The starting design is an antibody Fv set against a bacterial TIGR00725 family protein, with loops from both its heavy and light chains reaching the target. Every structure and binding effect described here is a computational prediction, not a measurement.

Target: MALKAGFIFLSPEADPKVDRSTIKTESINIVTIGVADYKMACEVAKELLDQDIKAIELCGGFGNEGVSLVTKAIKGKVPIGVVRFDIHPGLENRSGDIVFNKEAIK

Starting design: VH: EVQLVESGGGLVKPGGSLRLSCAASGFTSDHYIMHWVRQAPGKGLEWVSSIYSTYSSIYYADSVKGRFTISRDNSGNSLFLQMNSLRVEDTAVYYCARKDLPRADDPSEQLFFNWGQGTLVTVSS VL: QSVLTQTPSASGTPGQRVTISCSGSRSSIAYANIYWFQQFPGAAPQLLIYRNNQRASGVPARFSGSKSDTSASLAISGLRSEDEAHYYCAAWIMARQSFVFGGGTKVTVL

Modelled complex:
């Protein structure tokens, strides 16, 4: 059975119920899912866990607090990897925690 | 046929409250974003608030944060805007709008973005 | 100053090409998907263009959208008297977590 992994990326106006696709290789099946904020990322991560996902990767738009929120939402049950940018040009050179962490702070 | 119909507008004094409703009918998609957009008389369009069907993510313009609350019912057929602490500058026609999201597995599917006809809110002494 | 800036007016004669500009920044243009809405006097807006250059259902091919890093354009080829309206660019701007409209452009058919 191929390893099941998830890749969650932040995208404007994304709806994770429709903005997803799976790439299947001999060794790895990766489902790529777009989310509009950290709240959606946490919900998607919980759904992936129910689907026997073995690892989750987060795009470079996630800041440290976003990574922490996703880790807490799945209670550390699977590894979380993070893509890093040195500078994130799509966010006016700001952390994703400044841009996407509206609901989780409260 | 799809339809969005706003109601609840009227005349209110500064500091007062109003609740706007938008009735949606004829829509078949469960994946959408709903918006309130306002237009002051003789002025351009100004976004007020959005709510996503999925996980009910909610967003507000800075000008209305803390005063306005967007919500929808469980069926998705009604959208609401509770407006508190109203100011003269909130005077506008308030439009309900709905963006239906195409299915990810059908690249030929069209995006639909429908508007209601608006409801007038006048905030005046 | 608006995050998306449009010139207030444009005009042309029937049959001509009119271009409407929408200026912004990389965060409001390059890293966003641009909508164009048409609004006739006394009516609600209607979608013309989504995802920068995709025509909405029923929109004639004489309407087209394009963009560069900091500017988006709506072109109307073969201008007709029925095209006289206000036109708004708009985008969800991820860096601001906000939907933003340009100030609008009134197109007059001479």

Numbering runs sequentially along each chain, without antibody conventions. Binder residues are marked heavy or light, and all others are the target's.

Glu13, in a target loop, forms a salt bridge with heavy Lys99 and a hydrogen bond with light Tyr35, while heavy Ile33, heavy Tyr52 and light Trp92 surround it. Heavy CDR-H2 spans from Asp15 to Asp37 and the helix bearing Lys39 and Met40.

What does heavy P102I do in CDR-H3, where the proline only grazes Val18?

Prediction: It ranks higher and becomes the parent sequence. The isoleucine just brushes Val18 and Asp19, but neighboring heavy Arg103 now lies against Val18 and hydrogen-bonds to the backbone of Val18 and Arg20. Removing proline's rigid ring probably lets the loop bring that arginine into place.

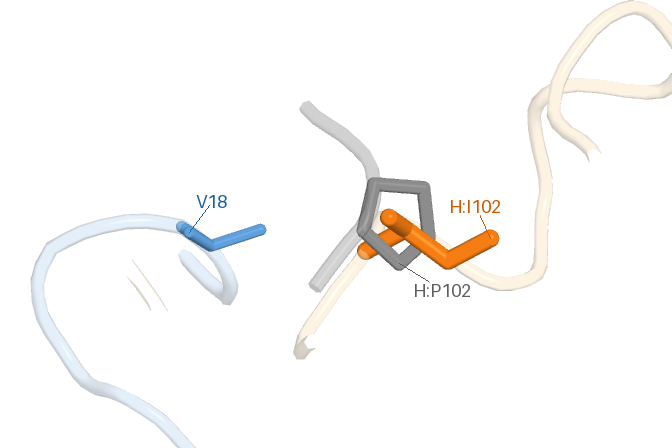
Heavy P102I beside Val18, with the old side chain gray, the new one orange and the target blue. Throughout, dashed lines are the polar contacts of just the one model drawn; some don't hold up in repeat predictions, and the text doesn't count them.

What about heavy L101S with light Q54R + Q97N? The leucine rests on Asp15, light Gln54 has no lasting contact, and light Gln97 skims Ala36 and Asp37.

Prediction: The set scores above the parent sequence and is carried forward. Heavy Ser101 stays against Asp15, and neither new light residue holds the target. Heavy Ser56 gains a backbone hydrogen bond to Lys39, while heavy His31 and Tyr55 lose their bonds to Asp15 and Glu47, respectively. Serine may suit an acidic neighbor better than leucine, though no swap is isolated.

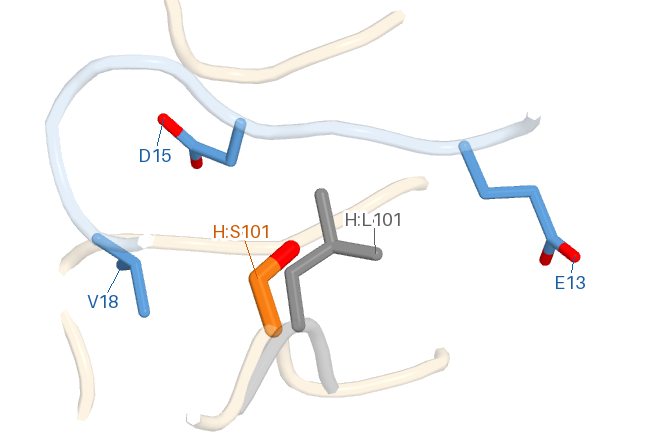
Heavy L101S near Glu13, Asp15 and Val18.

How does heavy K99R + S101R + I102W fare with light Y35I? The lysine and tyrosine both bond to Glu13, the serine touches Asp15, and the isoleucine skirts Val18 and Asp19.

Prediction: This trial ranks far lower. Heavy Arg99 keeps the Glu13 salt bridge and heavy Arg101 forms one with Asp19, but heavy Trp102 and light Ile35 make no stable contact. Heavy Arg103 and Ser56 lose their backbone-mediated bonds. Added charge pairing apparently cannot make up for the lost hydrogen bonds.

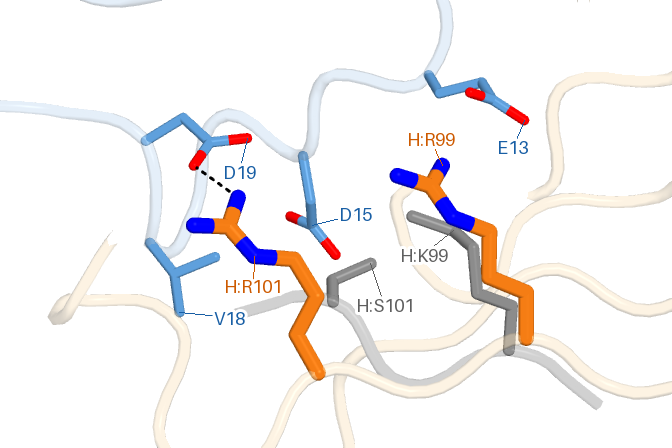
Heavy S101R + K99R with Glu13, Asp15, Val18 and Asp19.

What follows from heavy S53G + Y55W + S56T with light Y35Q? Heavy Ser53 grazes Asp15, heavy Tyr55 covers Pro16, Met40 and Glu43, and both it and heavy Ser56 bond to Lys39 through backbone. Light Tyr35 holds Glu13.

Prediction: The calculation strongly disfavors this set and cannot place the binder reliably, so new contacts are unknown. Disturbing the helix contacts and a Glu13 partner together may be too much.

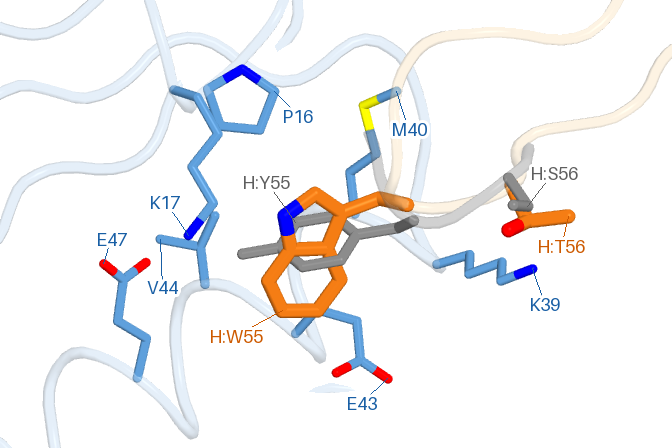
Heavy Y55W + S56T laid onto the earlier pose, near Pro16, Lys39, Met40 and Glu43.

Does light A30G matter, at a CDR-L1 alanine with no lasting target contact?

Prediction: The swap is predicted to be neutral, and the parent sequence stays. Glycine makes no contact either, so the methyl group seems dispensable. Heavy Thr54 loses touch with Lys17 and heavy Ser56 loses its Lys39 bond, at no evident cost.

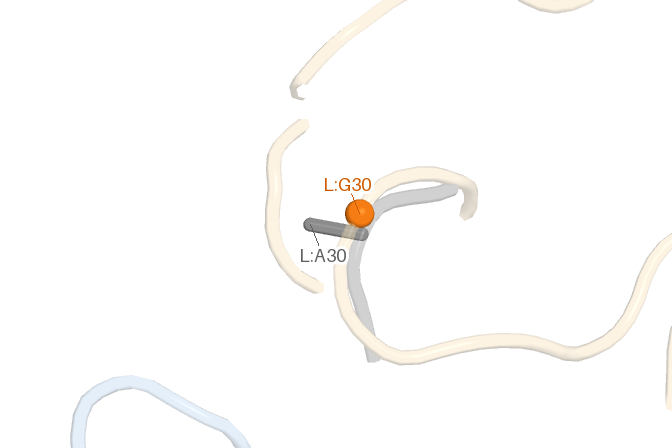
Light A30G, old binder laid onto the new pose, with no target residue close enough to draw.

What happens with heavy Y55Q + S56Q + S57G and light Y35N? These replace the tyrosine over Pro16 and Met40, the serines bonded to Lys39 and Asp37, and the tyrosine on Glu13.

Prediction: The variant scores far below the parent sequence, with no dependable binding arrangement. Amide side chains probably cannot supply the broad surfaces of the tyrosine rings, but the blame cannot be divided.

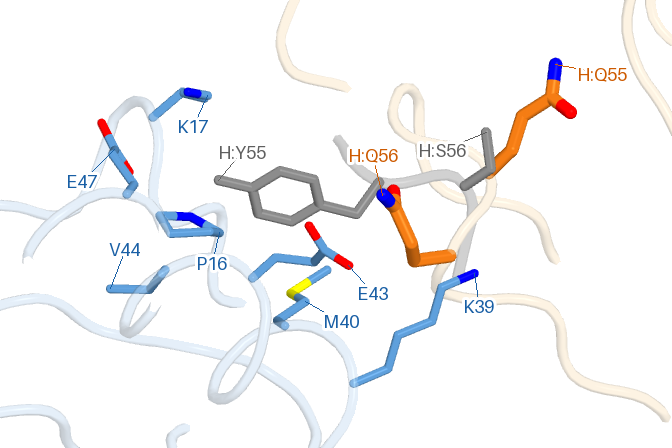
Heavy Y55Q + S56Q laid onto the earlier pose, near Pro16, Lys39, Met40 and Glu43.

How about heavy Y52L + S101L + R103P with light M94F? The tyrosine meets Glu13, Ala36 and Met40, the serine meets Asp15, and the arginine bonds to Val18 and Arg20. The methionine lies along Leu10, Ser11 and Pro12.

Prediction: Binding is predicted to be much weaker, and the pose is unresolved. Proline cannot donate arginine's hydrogen bonds, and leucine lacks tyrosine's flat ring. Either could contribute, as could the other swaps.

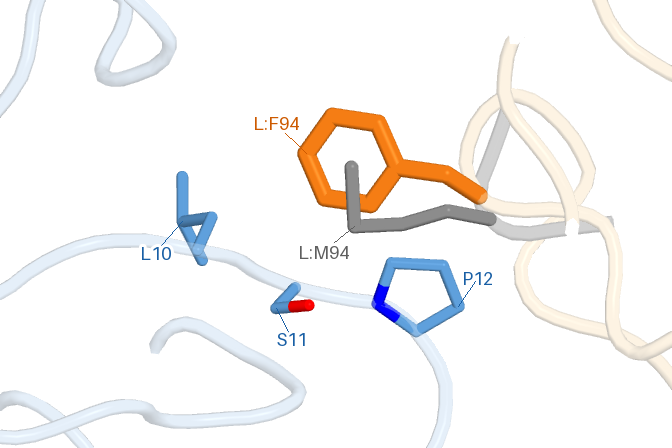
Light M94F laid onto the earlier pose, beside Leu10, Ser11 and Pro12.

What comes of heavy I33F + T54S + Y55W + S56R? The isoleucine flanks Glu13, and the threonine bonds to Asp15 while touching Pro16 and Lys17. The tyrosine and serine sit against the helix at Lys39.

Prediction: It ranks far lower, again without a trustworthy pose. Bulkier side chains may crowd the site, and arginine near Lys39 could add repulsion. Both sets containing heavy Y55W fare badly, but neither tests it alone.

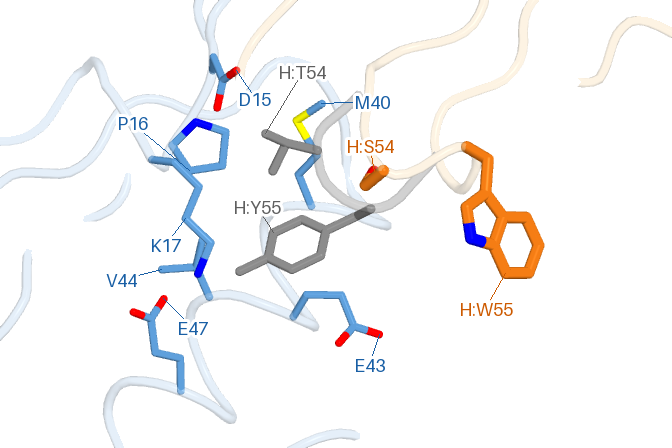
Heavy Y55W + T54S laid onto the earlier pose, near Asp15, Pro16, Lys17 and Met40.

What does heavy S57V do on its own, where the serine hydrogen-bonds to Asp37?

Prediction: The swap is predicted to be deleterious. Valine leans on Lys39 and Met40 instead, and heavy Tyr55 and Ser56 lose their backbone bonds to Lys39. New hydrogen bonds elsewhere, including heavy Tyr55 to Glu47 and heavy Ser101 to Asp15, do not compensate. A small hydroxyl facing Asp37 appears more useful than added hydrophobic surface.

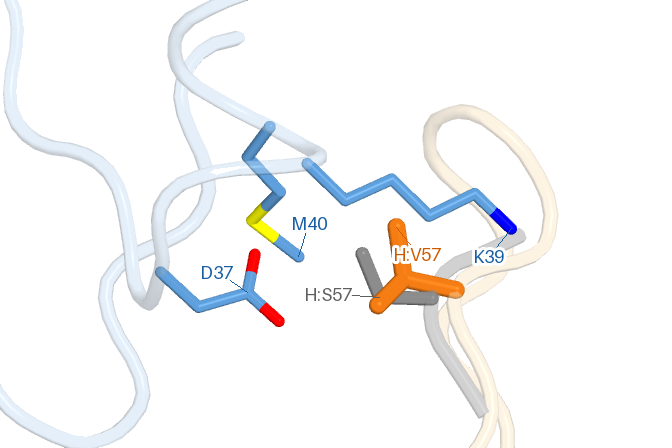
Heavy S57V, old binder laid onto the new pose, with Asp37, Lys39 and Met40.

Where does heavy Y52W + Y59S + S101A with light W92I land? Heavy Tyr52 touches Glu13, Ala36 and Met40, heavy Tyr59 bonds to Asp37, heavy Ser101 meets Asp15, and light Trp92 covers Pro12 and Glu13.

Prediction: It scores about level with the parent sequence, which is retained. Heavy Trp52 keeps Ala36 and Met40 and hydrogen-bonds to the Ala14 backbone. Heavy Ala101 and light Ile92 preserve their predecessors' contacts, whereas heavy Ser59 lets go of Asp37 and heavy Ile33 leaves Glu13. Gains and losses may cancel.

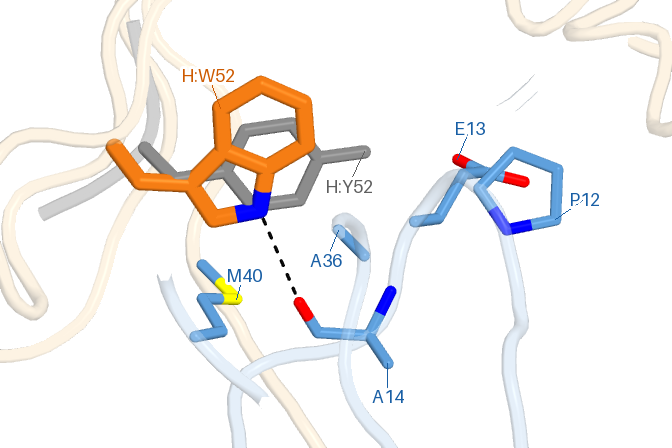
Heavy Y52W, old binder laid onto the new pose, near Glu13, Ala14, Ala36 and Met40.

What is the effect of light Y31F, removing the hydroxyl from a ring that only brushes Pro12?

Prediction: The variant ranks lower. Phenylalanine brushes Pro12 just as lightly, while heavy Ser101 and Arg103 lose their close fit against Asp15 and Val18. The effect may be indirect, since the local contacts do not explain it.

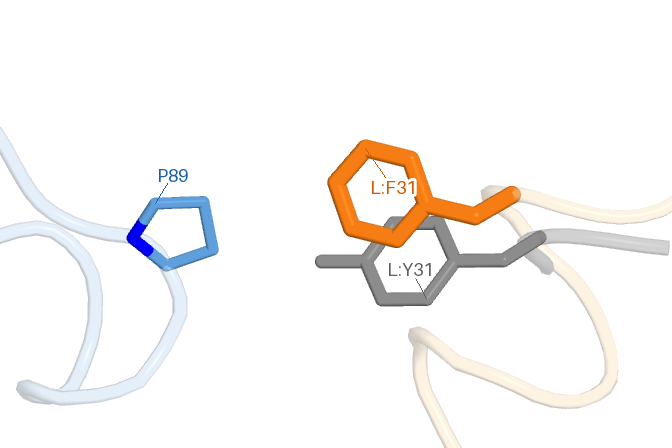
Light Y31F with Pro89.

What of heavy H31N + Y52R + P107E? The histidine rests on Lys17 and Val18, the tyrosine on Glu13, Ala36 and Met40, and the proline has no regular target partner.

Prediction: The set is heavily disfavored by the calculation, and its placement is uncertain. Arginine may fit poorly against nonpolar Ala36 and Met40 despite the nearby Glu13, though the other swaps could also be responsible.

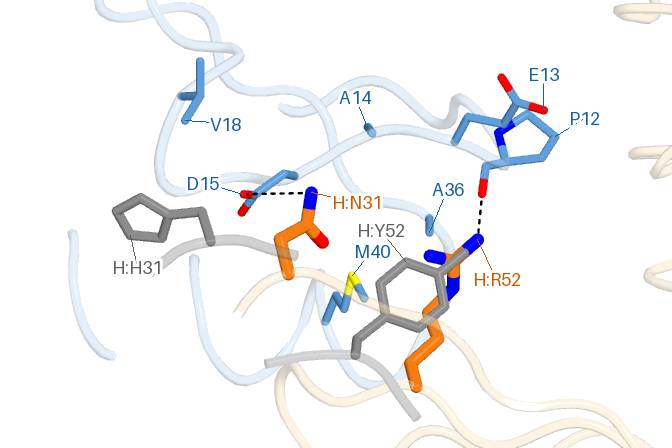
Heavy Y52R + H31N near Glu13, Asp15, Val18, Ala36 and Met40.

How does heavy Y52F alone compare, at that same ring between Glu13, Ala36 and Met40?

Prediction: It is predicted to bind more weakly. Phenylalanine keeps the same neighbors, and heavy Tyr55 to Glu47 and light Arg96 to Glu92 appear as new polar pairs, so the contacts leave the drop unexplained. Given the tolerated set containing tryptophan, this position may prefer an aromatic that can donate a hydrogen bond.

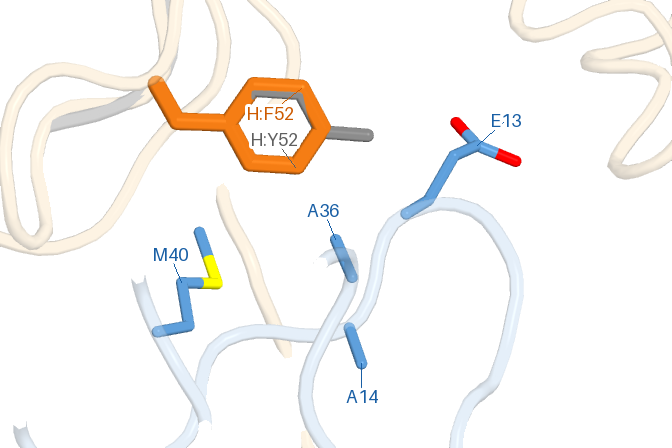
Heavy Y52F, old binder laid onto the new pose, with Glu13, Ala14, Ala36 and Met40.

What results from heavy S56G + Q110T with light Y31F + R96S? Heavy Ser56 has its backbone bond to Lys39, light Tyr31 grazes Pro12, and the other two have no persistent contact.

Prediction: This trial scores above the parent sequence and replaces it. Heavy Gly56 only skims Lys39, and the other new residues stay off the target, so contacts offer no clear reason. Glycine might ease the CDR-H2 turn. Light Y31F ranks lower alone, so its companions probably offset or alter its effect.

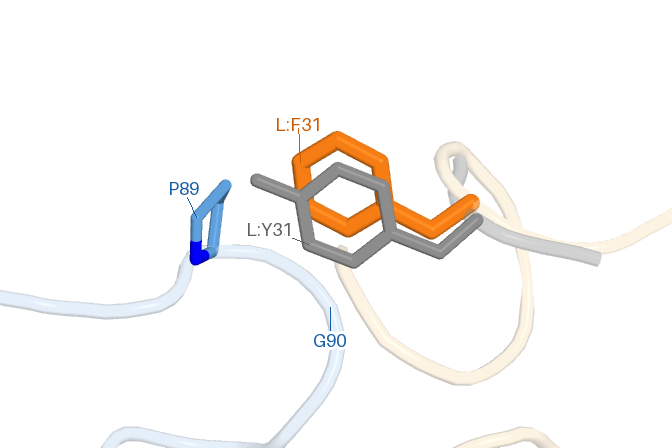
Light Y31F, old binder laid onto the new pose, with Pro89 and Gly90.

That variant is the best overall, carrying heavy S56G + L101S + P102I + Q110T and light Y31F + Q54R + R96S + Q97N. It ranks far higher than the start, with a moderately confident predicted interface in which heavy Tyr52 also hydrogen-bonds to the Glu13 backbone.

Final design: VH: EVQLVESGGGLVKPGGSLRLSCAASGFTSDHYIMHWVRQAPGKGLEWVSSIYSTYGSIYYADSVKGRFTISRDNSGNSLFLQMNSLRVEDTAVYYCARKDSIRADDPSETLFFNWGQGTLVTVSS VL: QSVLTQTPSASGTPGQRVTISCSGSRSSIAFANIYWFQQFPGAAPQLLIYRNNRRASGVPARFSGSKSDTSASLAISGLRSEDEAHYYCAAWIMASNSFVFGGGTKVTVL

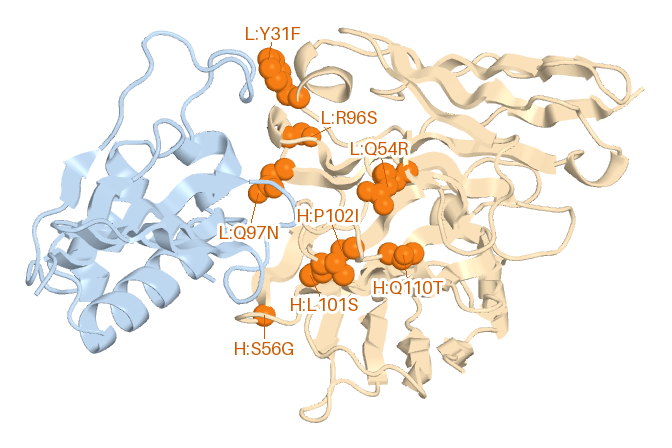
The final complex, target pale blue and binder pale orange, with side chains that differ from the start as orange spheres.

So what does this target want from a binder?

The predictions favor enclosing Glu13 with a positive charge at heavy Lys99, a hydroxyl at light Tyr35 and a hydrogen-bonding aromatic at heavy position 52, with light Trp92 and Met94 covering Pro12. They favor hydroxyls toward the aspartates, heavy Thr54 for Asp15 and heavy Ser57 for Asp37, and keeping heavy Tyr55 over Pro16 and Met40. In CDR-H3, they favor a small residue at heavy 101 and isoleucine over proline at heavy 102, with heavy Arg103 reaching the backbone of Val18 and Arg20.

They disfavor heavy Val57, heavy Phe52 and light Y31F alone. Every set replacing heavy Tyr55 or light Tyr35 ranks far lower, although neither position is tested by itself.